The target is an HPt domain-containing protein from Lachnospiraceae.

Target sequence: MNEENKKLLLEAGVDLDRTMERFMNNEGLYLKFLKRFPEDPNYAQMKENIENRQYEEAFKNAHTLKGLSGNLGLEPFYQTISALTEQLRNQNLDHLEESMKEAEEVYGMLIQKISRL

Starting nanobody, numbered sequentially along the chain: EVQLVESGGGLVQPGRSLTLSCAASGFTVSDNGMGWYRQAPGKQRELVAAIAGGSTYYADSVKGRFTISRDNAKNSIYLQMNSLRPEDTALYYCAKWNGDVLEMLPYILPDYWGQGTQVTVSS

A model of the two together, with the target as the first chain:
Amino acid sequence: MNEENKKLLLEAGVDLDRTMERFMNNEGLYLKFLKRFPEDPNYAQMKENIENRQYEEAFKNAHTLKGLSGNLGLEPFYQTISALTEQLRNQNLDHLEESMKEAEEVYGMLIQKISRL
Amino acid sequence: EVQLVESGGGLVQPGRSLTLSCAASGFTVSDNGMGWYRQAPGKQRELVAAIAGGSTYYADSVKGRFTISRDNAKNSIYLQMNSLRPEDTALYYCAKWNGDVLEMLPYILPDYWGQGTQVTVSS
């Protein structure tokens, strides 16, 4: 992995050592899955479902994003999407707007970093 | 605390069937990728089957003979093993991934393992 990519991943909050260990040091495969993350439709679908008060469908979107981000080591996003997942699972919506604002900021920064890989 | 408890192993003749069970606690199996690994003597541990969401994966060596399934009410997964061969002899492990994206599971290490159940296929 070149130094520019390593710097971008560290800025995105990826624990590279732990993530590479999880992927059995297959850097090429990791980058392949990581570059597909921005193309995953679940984030946009989650936002639309929340806006339309379809919380059960939004939960399914959030749950998938949680699993994907956890496997890819995208720790800041993983933390925000985990909170959203539990709020949507229980339909405990008191902090939903706040959590969505945080998720949007983290997701936007993450997508920008990934685009430069 | 995450626990995975395998059972159902044993000694069987070639061509027979066995069903392995894995009882899970500390998490919900339907929210996670789940699977079965095996380790034959002197070999590396290999993924045999996985289930995540509504989808399943099978190693080529077991396709058509083995079936993974999930019982959400019992928080358990199973491996039905038909047409067993001597080369299926191994310690079989239940495994859990924190994620549930099936396509990724063959390429990443699981987060938790059970203690394993022995399957021996011999005359």

Every structure and effect described here comes from a computed prediction of the interface, not from measurement.

## Step 1: I108L

Placed in the starting design, our first reference, I108L leaves predicted binding about where it was. In the binder's CDR3 loop, I108 rests against target R22, F23 and N71, and leucine does too. Both side chains are hydrophobic and equal in size, so moving the branch point seems to matter little. The reference, meaning the best design so far, keeps I108.

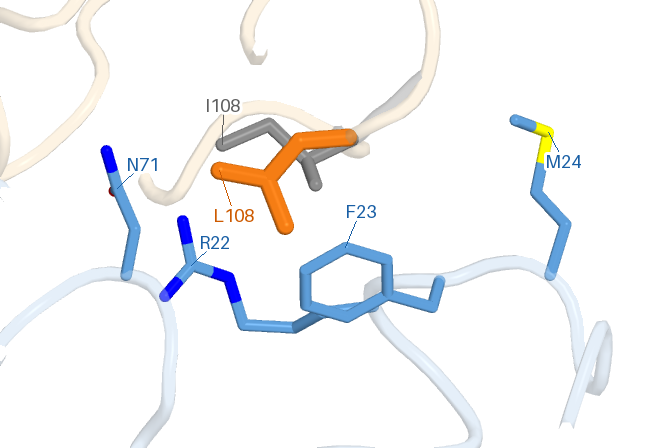
I108L beside target R22, F23, M24 and N71, with the old side chain in gray, the new one in orange and target residues in blue. Each close-up shows one of several predicted models, with close polar atoms joined by dashes; a bond that most other predictions lack is treated as absent in the text.

## Step 2: I108V

Judged against the reference, the I108V variant's predicted hold on the target is looser. Valine, one carbon smaller, still meets target R22 and F23 but no longer reaches N71. It probably leaves part of the site unfilled, and I108 stays.

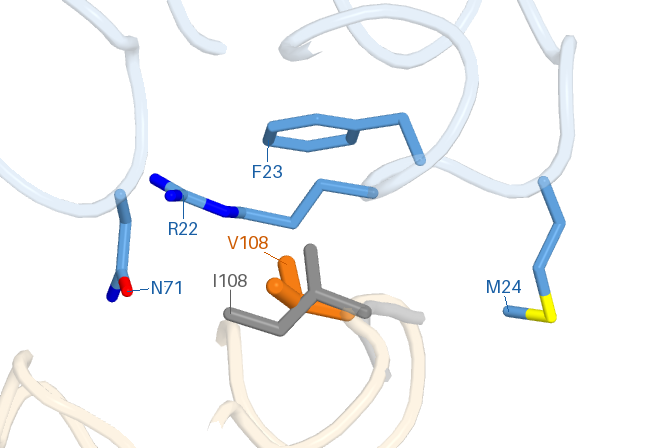
I108V with target R22, F23, M24 and N71.

## Step 3: M104W

M104W is predicted to bind more weakly than the reference. The CDR3 methionine lies among target F23, F33, N71 and L72; tryptophan gains L68 but gives up F23. A flexible chain may follow this largely hydrophobic surface better than a broad, rigid ring can. M104 is retained.

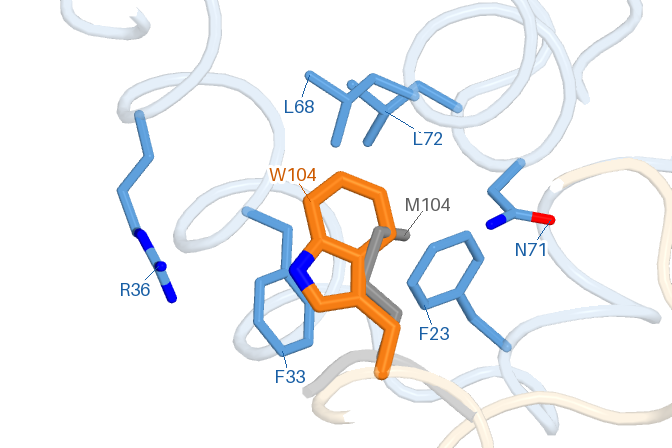
M104W among target F23, F33, R36, L68, N71 and L72.

## Step 4: M104S

With M104S, binding is expected to fall far below that of the reference. The variant cannot be placed reliably on the target, so there are no new contacts to read. A small, polar serine presumably cannot replace methionine's packing against target F23, F33 and L72. The edit is dropped.

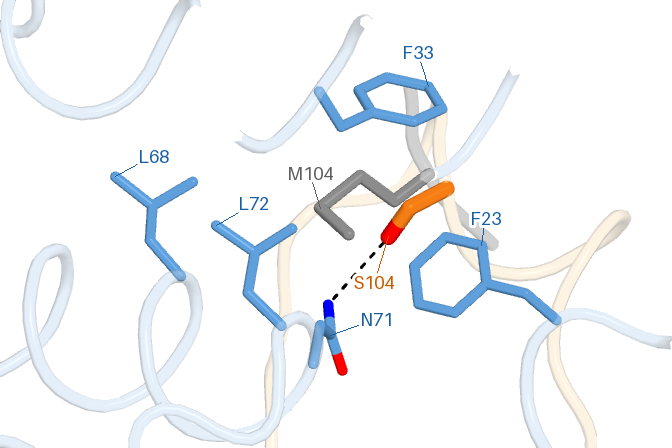
M104S with target F23, F33, L68, N71 and L72.

## Step 5: Y107D and I108E

Together, Y107D and I108E greatly destabilize the modelled complex. In the reference, CDR3 residue Y107 lies against target L29 and F33, while its neighbor I108 covers target R22, F23 and N71. The variant has no dependable binding geometry. Burying negative charges on this mostly nonpolar patch is likely to be costly, even with an arginine nearby, but the loss cannot be divided between the edits. Neither is kept.

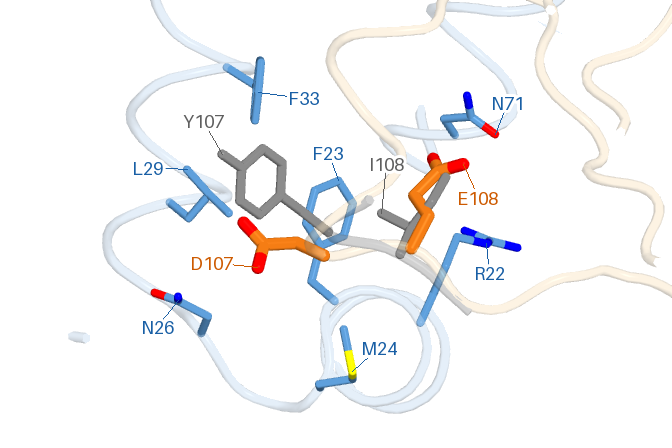
Y107D and I108E laid onto the earlier design's pose, near target R22, F23, L29, F33 and N71.

## Step 6: D31S and Y107P

What D31S and Y107P do, basically, is sharply reduce predicted binding. In the reference, D31 in the binder's CDR1 touches target H63, makes a backbone hydrogen bond to it and forms a salt bridge with target R89. The variant's placement is uncertain. Serine cannot make that salt bridge, while proline removes the ring facing target L29 and F33 and may distort CDR3. Either edit could contribute, and both are discarded.

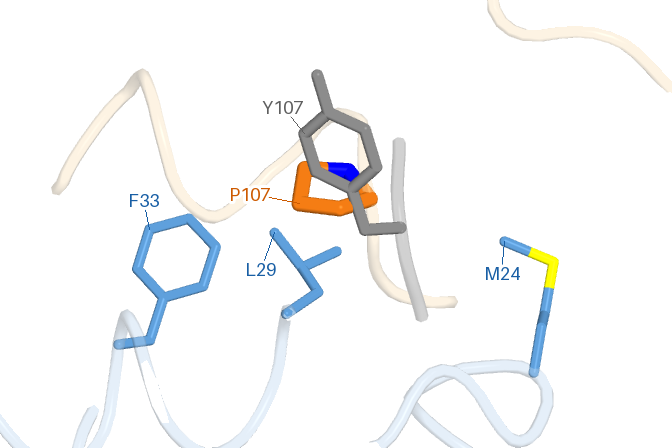
Y107P with target M24, L29 and F33.

## Step 7: D100T

Introduced into the reference, D100T shifts predicted binding unfavorably. The CDR3 aspartate hydrogen-bonds to target H63, whereas threonine only grazes H63 and T64. Its hydroxyl apparently cannot stand in for the carboxylate, so D100 stays.

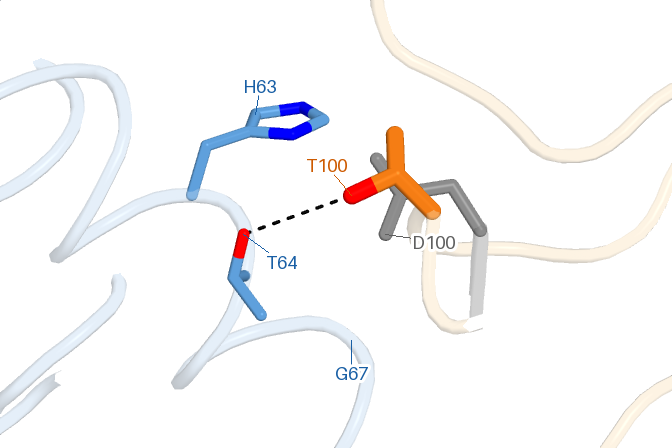
D100T with target H63, T64 and G67.

## Step 8: D31T

Compared with the reference, the D31T variant has a firmer predicted hold. Threonine keeps the packing and backbone hydrogen bond with target H63 but loses the salt bridge to R89. Meanwhile, binder D100 gains a hydrogen bond and packing with target T64. The benefit may therefore be indirect, through a small resettling of the loops, and the salt bridge appears dispensable. This variant becomes the reference.

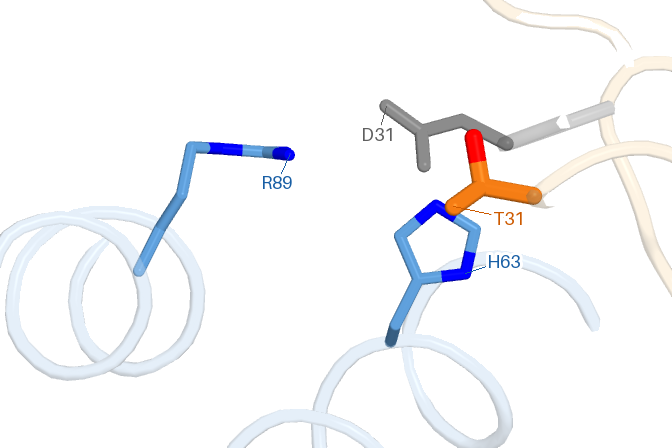
D31T with target H63 and R89.

## Step 9: T31Y and V101Q

T31Y with V101Q gives stronger computed binding than the reference. Tyrosine lies against target F59, where threonine had contacted H63. In CDR3, glutamine preserves valine's contact with target L68 and adds a hydrogen bond to target D40. Aromatic packing and a longer side chain with a polar tip are both plausible gains, but this step cannot separate them. Both edits enter the reference.

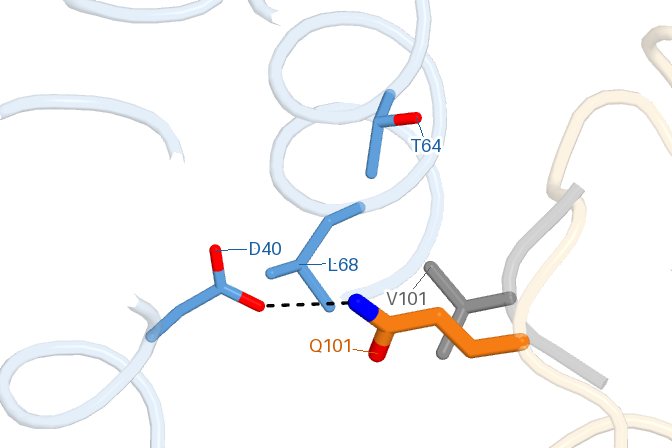
V101Q with target D40, T64 and L68.

## Step 10: I108A

Once I108A is made, binding is expected to drop steeply relative to the reference. No trustworthy arrangement of the complex emerges. Alanine removes most of the side chain that meets target R22, F23 and N71, which probably worsens the underfilling suggested by valine. The reference is unchanged.

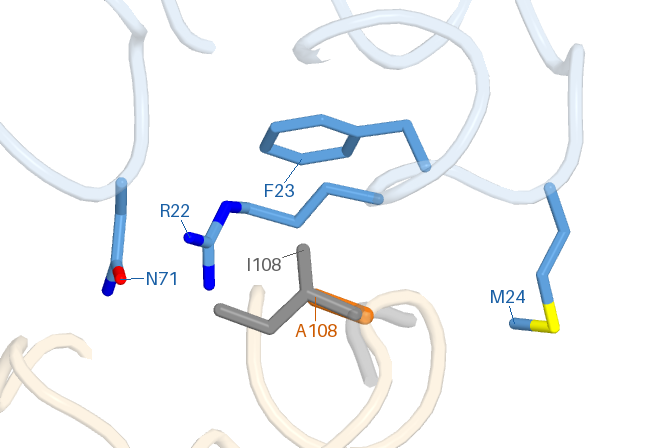
I108A with target R22, F23, M24 and N71.

## Step 11: Y107H

Y107H leaves the modelled complex about as stable as before. Histidine sits against target L29 and F33 just as tyrosine does. This suggests that a flat ring is enough here and that the tyrosine hydroxyl adds little. With no clear gain, Y107 stays.

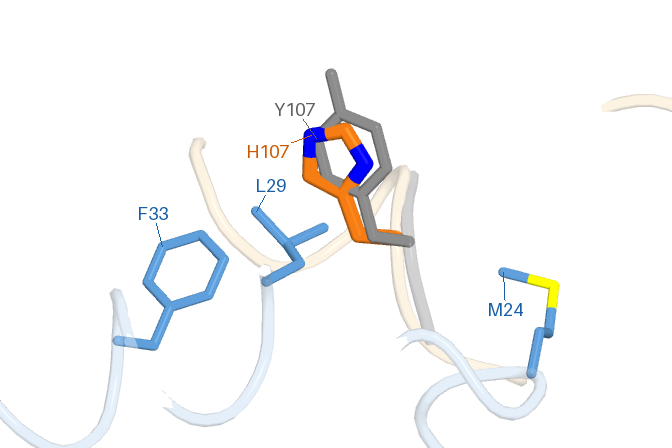
Y107H with target M24, L29 and F33.

## Step 12: I108W

The effect of I108W is to cut predicted binding severely. The variant's contacts are too uncertain to interpret, but tryptophan is probably too bulky for the space by target R22, F23 and N71. Read alongside valine and alanine, this points to a narrow range of acceptable sizes. The edit is set aside.

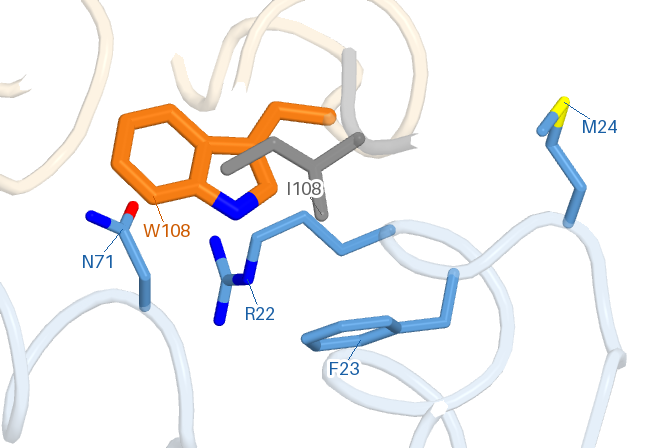
I108W with target R22, F23, M24 and N71.

## Step 13: I108M

When placed in the reference, I108M moves predicted binding in an unfavorable direction. Methionine still touches target R22, F23 and N71, so the local contacts do not explain the loss. Elsewhere, binder M104 picks up target L68, and binder Q101 loses its hydrogen bond to target D40. The unbranched chain may seat the loop differently. I108 remains.

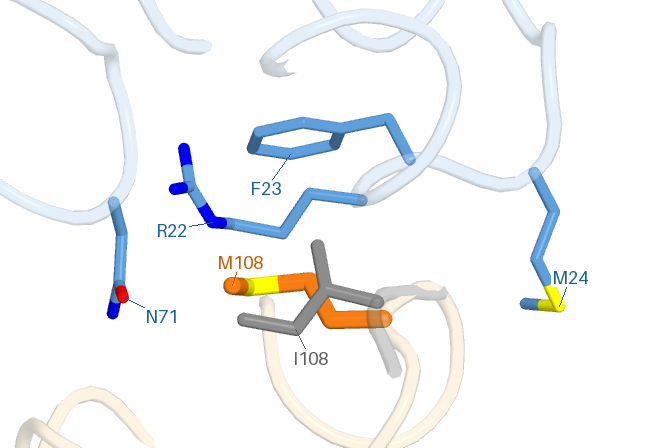
I108M with target R22, F23, M24 and N71.

## Step 14: M104A

Against the reference, the M104A variant's modelled grip is far looser. The methionine at this stage contacts target F23, F33 and L72, and without it no reliable pose is found. Since nonpolar alanine fares as poorly as serine, lost hydrophobic bulk is a likelier cause than polarity alone. M104 is kept.

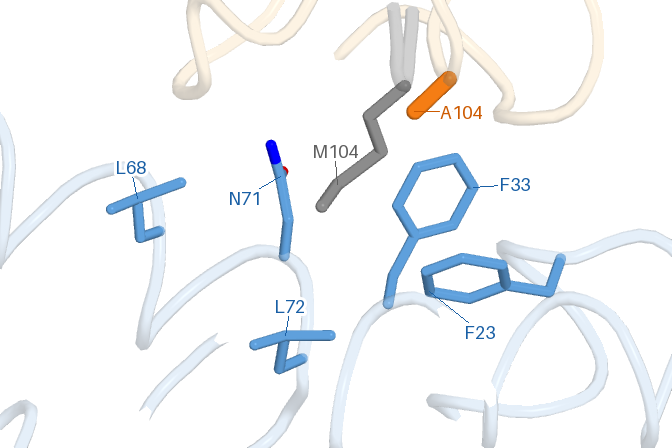
M104A with target F23, F33, L68, N71 and L72.

## Step 15: D100S

D100S comes out weaker than the reference in predicted binding. By now the aspartate rests on target T64 and hydrogen-bonds to it, while serine makes only glancing contact. As with threonine, a short hydroxyl side chain seems to lack the reach or charge that suits this position. D100 stays.

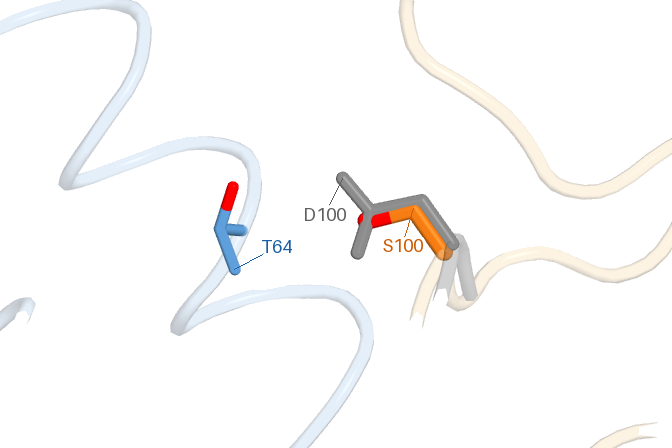
D100S beside target T64.

## Step 16: G99L

With G99L, binding is expected to increase relative to the reference. The CDR3 glycine hardly meets target G67 and N71, whereas leucine settles against G67 and L68. Binder N98 also gains a backbone hydrogen bond to target N71. Because target G67 has no side chain, it plausibly leaves a hollow for leucine to fill. G99L is carried into the reference.

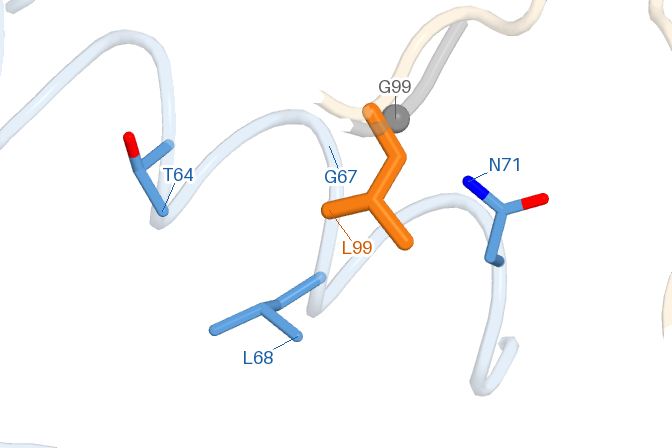
G99L with target T64, G67, L68 and N71.

## Step 17: Q101I

Q101I leaves the predicted stability of the complex essentially unchanged. Isoleucine keeps the contacts with target T64 and L68 but cannot hydrogen-bond to D40. Binder M104 trades target L72 for L68, and binder I108 loses touch with target R22. Nonpolar packing may offset these losses, or the hydrogen bond may be worth little. The reference retains Q101.

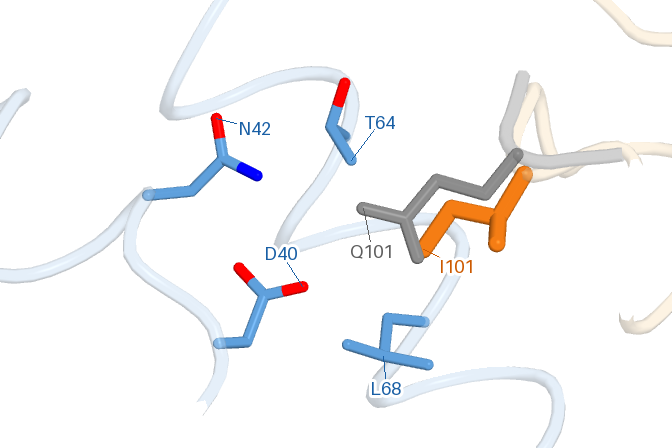
Q101I with target D40, N42, T64 and L68.

## Step 18: L109G

Put simply, L109G greatly reduces predicted binding. The CDR3 leucine lies against target M24, and its backbone hydrogen-bonds to the backbone of target R22. Glycine holds no lasting contact, and binder Q101 also loses its bond to target D40 and its packing on T64. Glycine has the atoms for the same backbone bond, so the leucine side chain probably helps hold the loop in position. L109 stays.

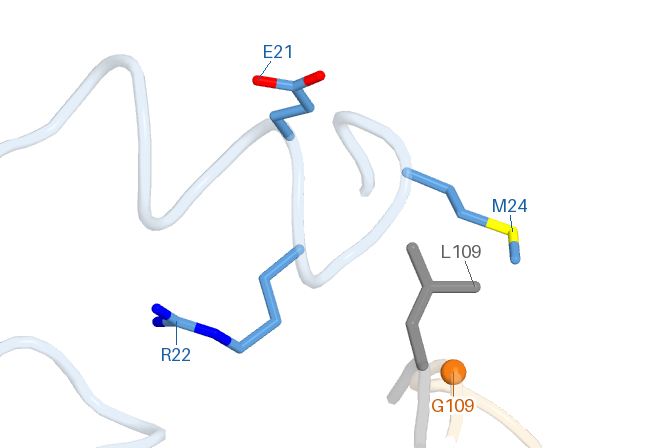
L109G with target E21, R22 and M24.

## The resulting design

The best design is the reference set in step 16. It carries D31Y (by way of threonine), G99L and V101Q, and is predicted to bind far better than the start. Its interface is modelled with confidence, and in it binder Y31 both touches target F59 and makes a backbone hydrogen bond to target H63.

Final sequence: EVQLVESGGGLVQPGRSLTLSCAASGFTVSYNGMGWYRQAPGKQRELVAAIAGGSTYYADSVKGRFTISRDNAKNSIYLQMNSLRPEDTALYYCAKWNLDQLEMLPYILPDYWGQGTQVTVSS

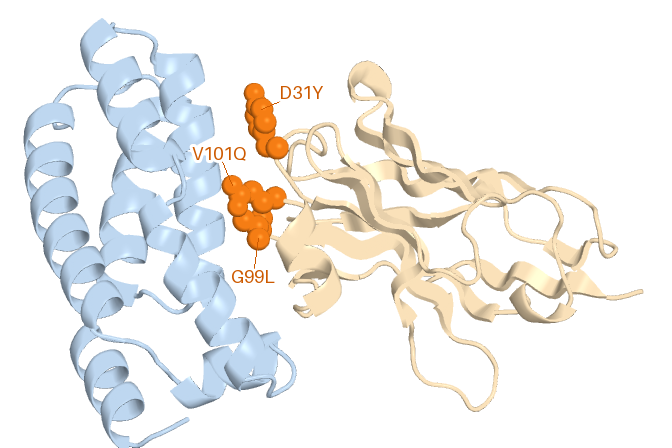
The whole final complex, with the target in pale blue, the binder in pale orange and the side chains that differ from the start as orange spheres.

## What this target wants

The predictions favor a CDR3 that fits closely over the hydrophobic surface formed by target F23, M24, L29, F33 and L72. On the binder, that means methionine at 104, a ring such as tyrosine or histidine at 107, isoleucine or leucine at 108, and leucine at 109, whose backbone pairs with target R22. Binder E103 touches target F33 and forms a salt bridge with R36, though no edit tests its importance.

Along the target helix from F59 to N71, the predictions favor binder leucine at 99 and aspartate at 100. Binder position 101 accepts glutamine or isoleucine, both lying against target T64 and L68. Binder position 31 does not need a negative charge: threonine improves on aspartate, and tyrosine is favored in combination with Q101.

The predictions argue against small side chains or tryptophan at binder positions 104 and 108, methionine at 108, serine or threonine at 100, and glycine at 109. Acidic residues at 107 and 108 and proline at 107 also look best avoided, although that evidence comes only from paired edits.